A binder to this integron gene cassette protein from Gammaproteobacteria faces a mixed surface. The site is largely helical, with acidic and basic side chains lying close to each other and to aromatic rings, so charge and nonpolar shape have to be accommodated in one small area. The binder here is a nanobody of 119 residues. All structures are computed, and every statement about binding is a prediction drawn from a modeled interface, with nothing measured.

Target sequence: MSISLFLEVEVGSSFEAVLQALDSIQVAYSDDLDKLQGYLPASNTGFGFRIVEPSEAVVAEGLEAEWRMGLLGSFHFRASGFECAWEEICRFIKRYAAVCESRFVLSFQFESIYAARFEQDLIFPDPAAP

Starting nanobody, the first working design: EVQLLESGGGLVQPGGSLRLSCAASGRTVSSLGMAWFRQAPGKERELVSEIWSSGSIYYADSVKGRFTISRDNSKNTLYLQMNSLKPEDTAVYYCNAEDFSGFRVTTYWGQGTLVTVSS

A model of the two together, with the target as the first chain:
């Protein structure tokens, strides 16, 4: 069984901060045209990032964001590898949050929120039951 | 809960060595992401080294080749071997643990151990 987490990032964000965060945790990637993709090495989590134009409303359920999404990230992993994947994704999120000020939300399939920056602080709320 | 207790700090001359220990309780060190941070007077706390629950290891550029992080699961202890110490390594060193089980990130800190590198 595969799990997908989606990172919705405020419009105006670029790949630069994503690349810096990936480099800081020593993750390799392919940067081909308008997509950025690879695998997190410890968990074998697949990831991808793309610019979203035109910007879109934040989709994560239950969030009434005042900002619009312009960068979309995705993480795909097997449920059996959840804890290893979660640690690696959290390591990325922490590095990303340290190198930019974009608002963002990380959610399970656009439902439960697993991490966010709504104003200035990175938070890891308890996920809501689906 | 997880409790962390550092030891091994002290006064050492430049070029000397120290080994810091962080004894953990409440959880096994292999189930946690663990790290050493340091804070020099008047500076912000900085990451020195970390070892993830997966076994991945990171070192800050300022300590690469001089410091070695390790853990001993049988003693439930995290170590930092510090060689070729310099005056700029003077700081309070903190043990850090993070629990990634479930959908949470829970962070724990030790009280710190002072390392002074001076002639």
């Amino acid at each position: 069984m595969s799990i997908s987490l989606f990172l919705e990032v405020e419009v105006g964000s670029s790949f630069e901060a994503v690349l810096q965060a990936l480099d800081s945790i020593q993750v390799a990637y392919s940067d081909d045209l308008d997509k950025l993709q690879g695998y997190l090495p410890a968990s074998n989590t697949g990831f991808g990032f793309r610019i979203v134009e035109p910007s879109e409303a934040v989709v994560a359920e239950g969030l009434e964001a005042e900002w619009r999404m312009g960068l979309l990230g995705s993480f795909h992993f097997r449920a059996s590898g959840f804890e290893c994947a979660w640690e690696e994704i959290c390591r990325f999120i922490k590095r990303y949050a340290a190198v930019c000020e974009s608002r963002f939300v990380l959610s399970f399939q656009f439902e439960s929120i697993y991490a966010a920056r709504f104003e200035q602080d990175l938070i890891f709320p308890d996920p809501a039951a689906p | 809960e997880v409790q962390l207790l550092e030891s091994g700090g002290g006064l050492v001359q430049p070029g000397g060595s120290l080994r810091l220990s962080c004894a953990a309780s409440g959880r096994t060190v292999s189930s946690l992401g663990m790290a050493w941070f340091r804070q020099a007077p008047g500076k912000e706390r900085e990451l020195v080294s970390e070892i993830w629950s997966s076994g991945s290891i990171y070192y800050a550029d300022s300590v690469k080749g001089r410091f070695t992080i390790s853990r001993d699961n049988s003693k439930n202890t995290l170590y930092l071997q510090m060689n070729s110490l310099k005056p700029e390594d003077t700081a309070v060193y903190y043990c850090n643990a993070e629990d990634f089980s479930g959908f949470r990130v829970t962070t724990y800190w030790g009280q710190g151990t002072l390392v002074t590198v001076s002639s």

Numbering runs sequentially along each chain and follows no antibody scheme. Every mutation is in the nanobody.

## Trial 1: F100L

F100L changes a CDR3 ring that rests against target W86, E87, C90 and R91. The variant is a far poorer predicted binder and is dropped. No reliable pose emerges, but leucine probably lacks the broad, flat face needed to cover this stretch of helix.

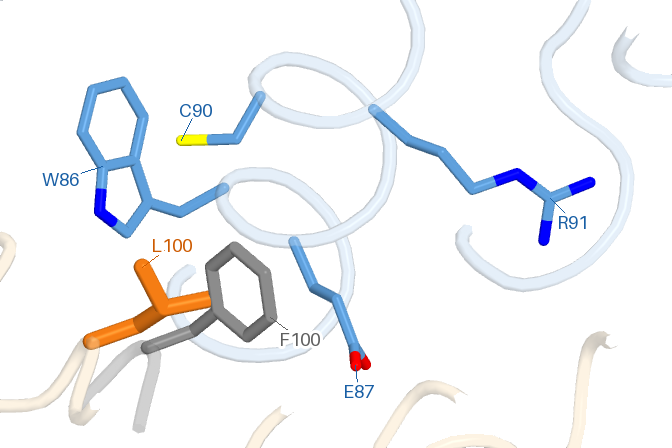
F100L beside target W86, E87, C90 and R91, with the old side chain gray, the new one orange and target residues blue. In every panel, a dashed line is a polar contact in that particular model; a bond that most other predictions lack is treated as absent in the text.

## Trial 2: R104L

In CDR3, R104 lies against target D126, forms a salt bridge with it, and hydrogen-bonds through its backbone to target W86. R104L gives a far poorer predicted binder, so arginine stays. The complex cannot be modeled with confidence. A plausible cause is that leucine offers the aspartate no polar partner.

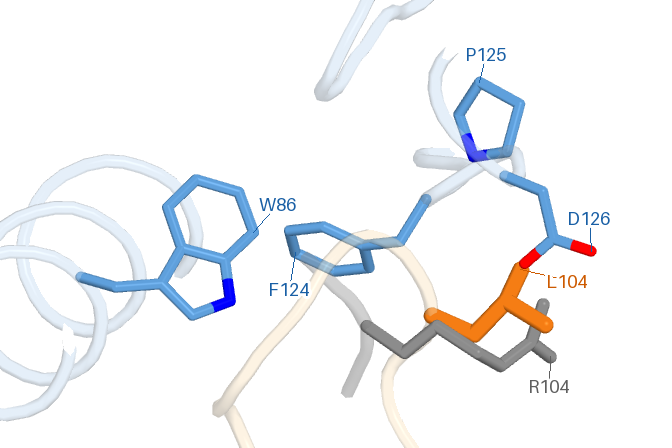
R104L laid onto the earlier design's pose, near target W86, F124, P125 and D126.

## Trial 3: E50H

E50H replaces the CDR2 glutamate that forms salt bridges with target R91 and R95. The result, a far poorer predicted binder, is set aside. Its placement is uncertain, though a mostly neutral histidine would be expected to leave both arginines short of a countercharge.

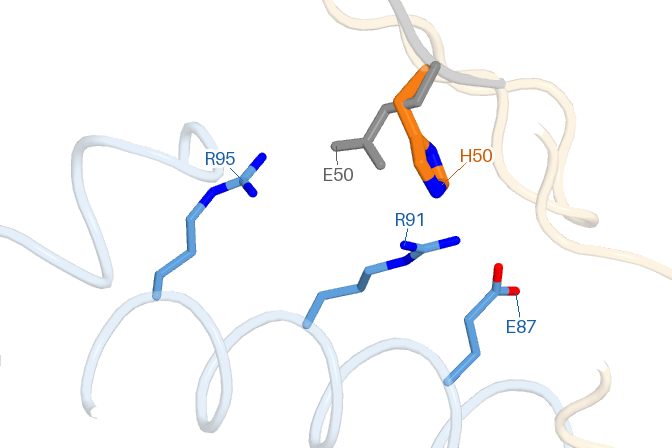
E50H laid onto the earlier design's pose, near target E87, R91 and R95.

## Trial 4: R104D

R104D reverses the charge of the residue paired with target D126. This too is a far poorer predicted binder, and it is discarded. There is no dependable pose, but aspartate would likely repel D126. Since neutral leucine also fares badly, losing the arginine may be damaging enough by itself.

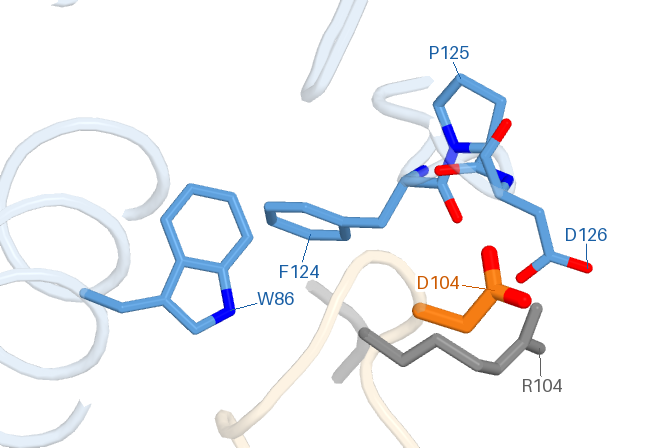
R104D laid onto the earlier design's pose, near target W86, F124, P125 and D126.

## Trial 5: G33D

G33 in CDR1 only grazes target E87 and R91. With G33D, the nanobody is a far poorer predicted binder, and glycine is kept. No convincing complex forms in the model. The added side chain may crowd the interface, and its charge could also conflict with E87.

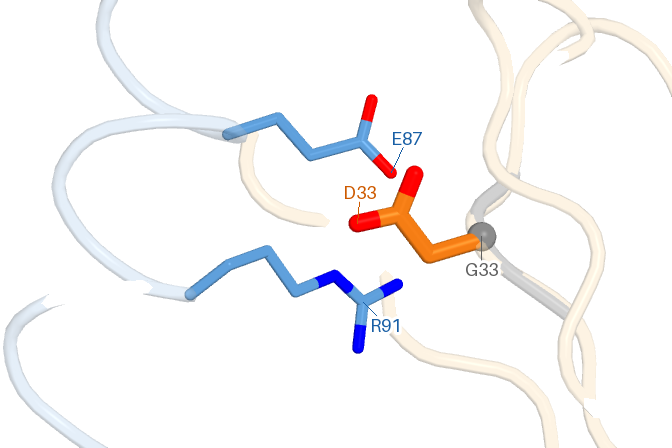
G33D laid onto the earlier design's pose, near target E87 and R91.

## Trial 6: G33N

G33N puts a neutral amide at the same lightly contacting position by target E87 and R91. Again the variant is a far poorer predicted binder and is rejected. Its pose is likewise unresolved. Charge cannot explain both results, which suggests that position 33 has little room or needs glycine's backbone freedom.

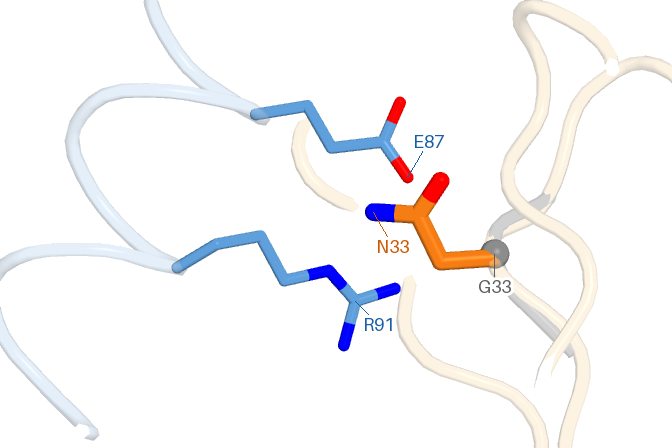
G33N laid onto the earlier design's pose, near target E87 and R91.

## Trial 7: S53D

S53 in CDR2 hydrogen-bonds to target E87 through both its backbone and its side chain. S53D makes a far poorer predicted binder and is not retained. The model yields no trustworthy pose. The likely trouble is that a hydroxyl able to donate to E87 becomes a carboxylate that repels it.

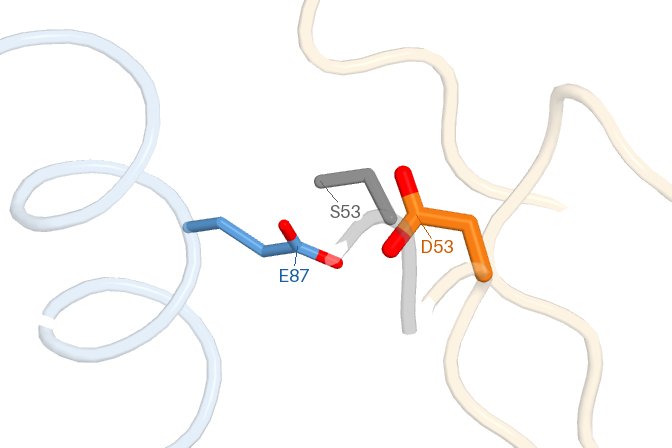
S53D beside target E87.

## Trial 8: V105T

V105T swaps a methyl for a hydroxyl on a CDR3 residue nestled against target W86 and F124. The variant is a poorer predicted binder, so valine remains. T105 still meets W86 but loses F124. Elsewhere, nanobody R104 loses its backbone bond to W86, while nanobody S101 settles against target E83. The two side chains have similar shapes, so this aromatic patch probably prefers a fully nonpolar partner.

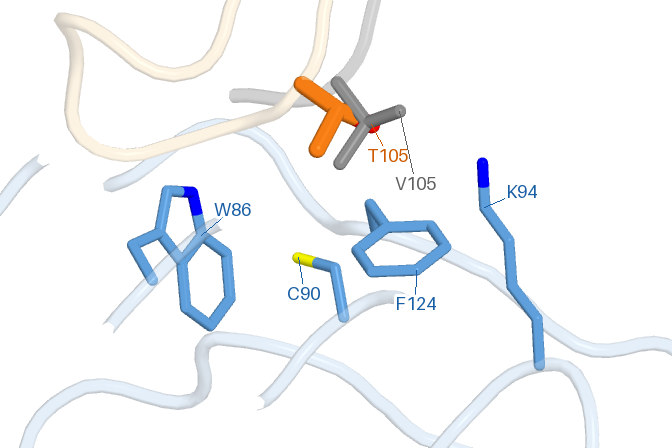
V105T among target W86, C90, K94 and F124.

## Trial 9: R104G

R104G removes the side chain that reaches target D126, at a position whose backbone bonds to target W86. It is a far poorer predicted binder, and the working design stands. G104 keeps the backbone bond but loses all contact with D126. Together with leucine and aspartate, this points to the long, basic side chain as the important feature.

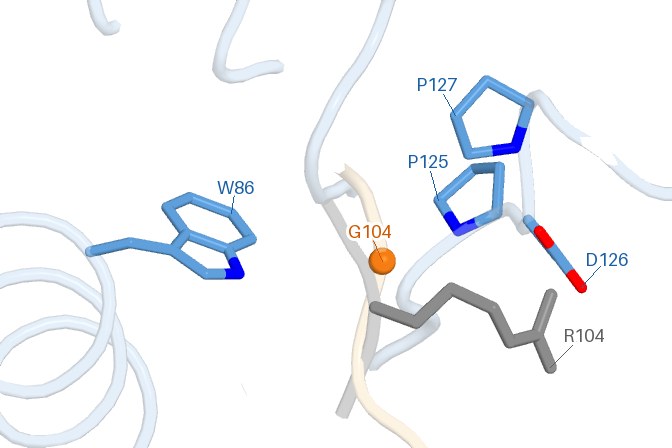
R104G near target W86, P125, D126 and P127.

## Trial 10: S101G

S101G trims a CDR3 serine that just brushes target E83. The variant is about as good a predicted binder as the working design and is not adopted. Glycine makes the same faint contact, suggesting that the hydroxyl contributes little here.

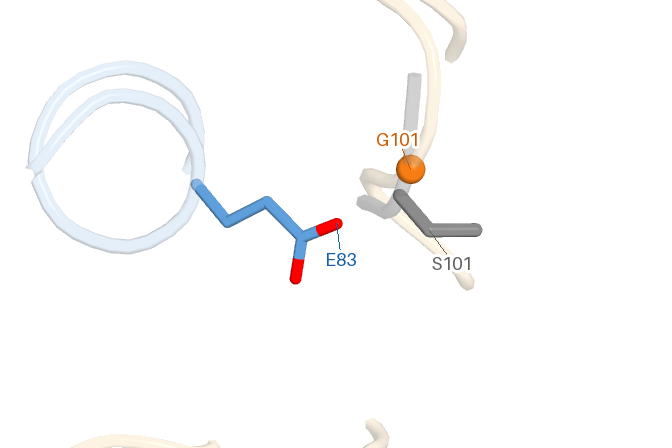
S101G beside target E83.

## Trial 11: E98D

E98 in CDR3 forms salt bridges with target R91 and K94. Shortening it with E98D produces a poorer predicted binder, so glutamate stays. D98 retains both bridges, and the contacts alone do not explain the decline. The shorter side chain may meet its partners with less favorable geometry.

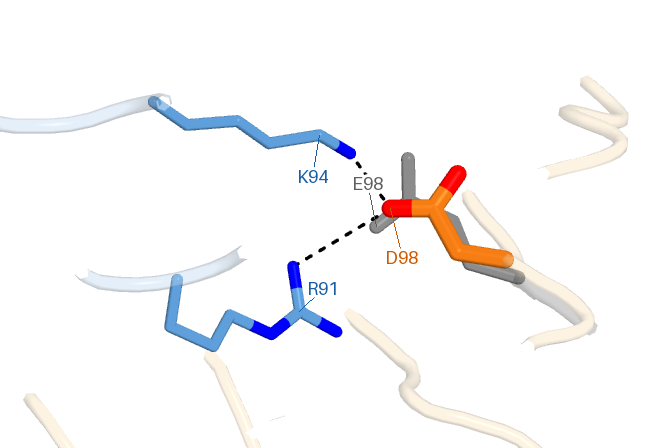
E98D beside target R91 and K94.

## Trial 12: S54T

S54T adds a methyl to a CDR2 residue in marginal contact with target A42, C84 and E87. It comes out as a comparable predicted binder and is not carried forward. T54 sits more closely against A42, but that small contact at the rim apparently adds little.

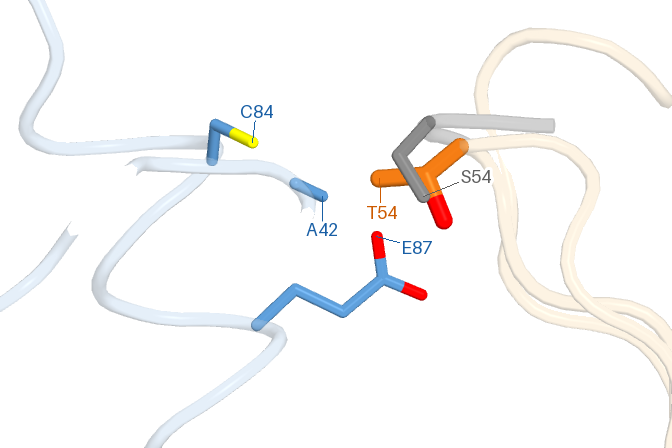
S54T near target A42, C84 and E87.

## Trial 13: W52R

W52 in CDR2 spreads its ring across target I25, E87, E88 and R91. W52R is a far poorer predicted binder, and tryptophan is kept. The ring's contacts vanish and R52 lies close to the like-charged R91, although nanobody E50 gains contact with that residue. Despite the nearby glutamates, lost surface and repulsion probably dominate.

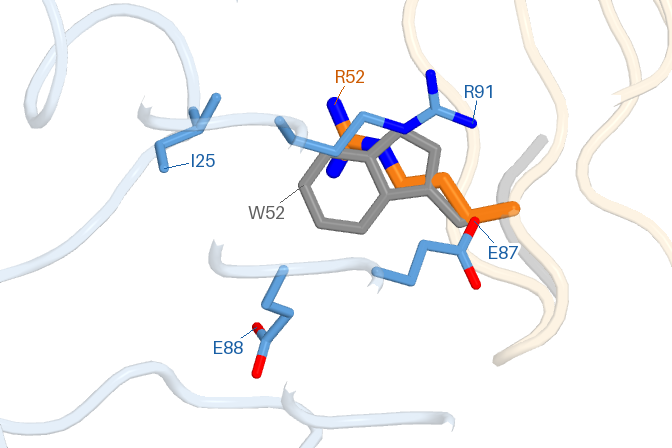
W52R among target I25, E87, E88 and R91.

## Trial 14: F103P

F103P replaces a CDR3 ring that leans on target F82 and Y114. The variant is a better predicted binder and becomes the working design. P103 keeps both contacts, adds target P127 and makes a backbone hydrogen bond to target W86. In the same loop, G102 gains a backbone bond to W86, R104 loses its own, and S101 moves against target E83. Proline may hold CDR3 in a shape that suits W86 while still presenting a nonpolar ring.

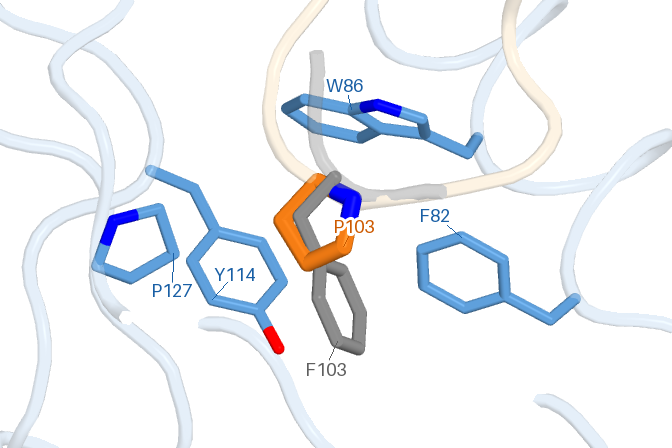
F103P among target F82, W86, Y114 and P127.

## Trial 15: G102Q

G102 in CDR3 now hydrogen-bonds to target W86 through its backbone. Adding G102Q gives a better predicted binder, which takes over as the working design. Q102 keeps that bond and shows no new contact, so the contacts leave the gain unexplained. Replacing glycine might make the loop less flexible.

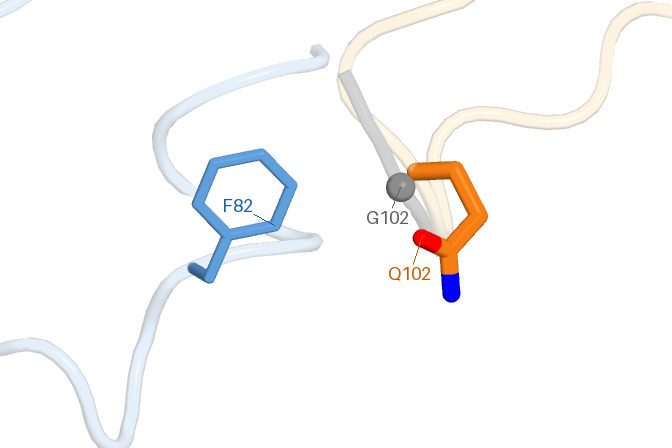
G102Q near target F82.

## Trial 16: P103D

P103D alters the proline that touches target F82, Y114 and P127 and bonds through its backbone to target W86. A far poorer predicted binder results, and proline stays. D103 retains only Y114, and the backbone bond to W86 returns to nanobody R104. Phenylalanine and proline both offer nonpolar surface, so a carboxylate probably suits this patch badly, and the loop may also lose the shape that proline gave it.

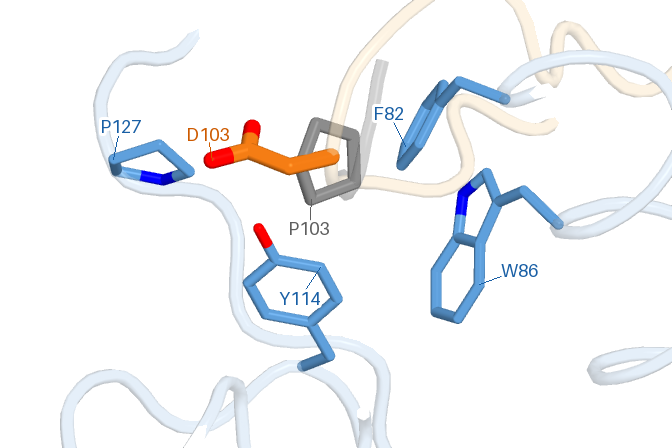
P103D among target F82, W86, Y114 and P127.

## The final design and the site

The best design overall carries G102Q+F103P. It is a far better predicted binder than the starting nanobody, and its interface is modeled with confidence.

Final sequence: EVQLLESGGGLVQPGGSLRLSCAASGRTVSSLGMAWFRQAPGKERELVSEIWSSGSIYYADSVKGRFTISRDNSKNTLYLQMNSLKPEDTAVYYCNAEDFSQPRVTTYWGQGTLVTVSS

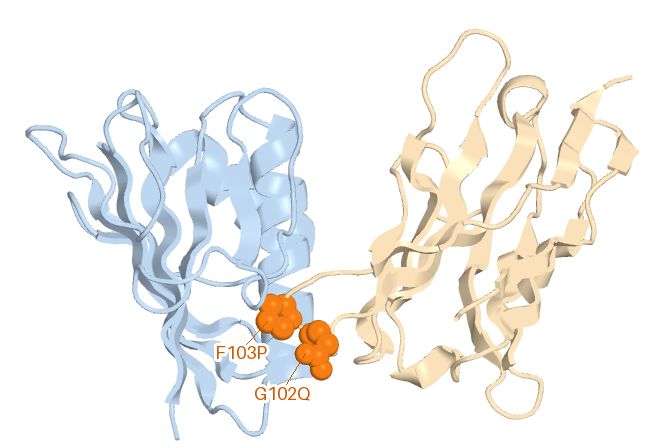
The whole final complex, with the target pale blue, the nanobody pale orange and the side chains changed by G102Q+F103P as orange spheres.

The predictions favor a binder that covers the target helix from W86 to R91 with large aromatic side chains, here nanobody W52 and F100, and meets its charges precisely. Target R91, K94 and R95 call for glutamates at nanobody positions 50 and 98, where even aspartate at 98 falls short. Target E87 suits a small hydrogen-bond donor such as nanobody S53. Arginine is preferred at 104, facing target D126, although the final model shows close contact there without the original salt bridge.

Around target F82, W86, Y114, F124 and P127, the models favor nonpolar side chains, proline at nanobody 103 and valine at 105, with glutamine at 102 and backbone hydrogen bonds from the loop to W86. Nanobody positions 54 and 101 tolerate the small changes tried. The predictions argue against added bulk at nanobody G33, an acid facing target E87 or D126, a positive charge beside target R91, and polar replacements at nanobody 103 or 105.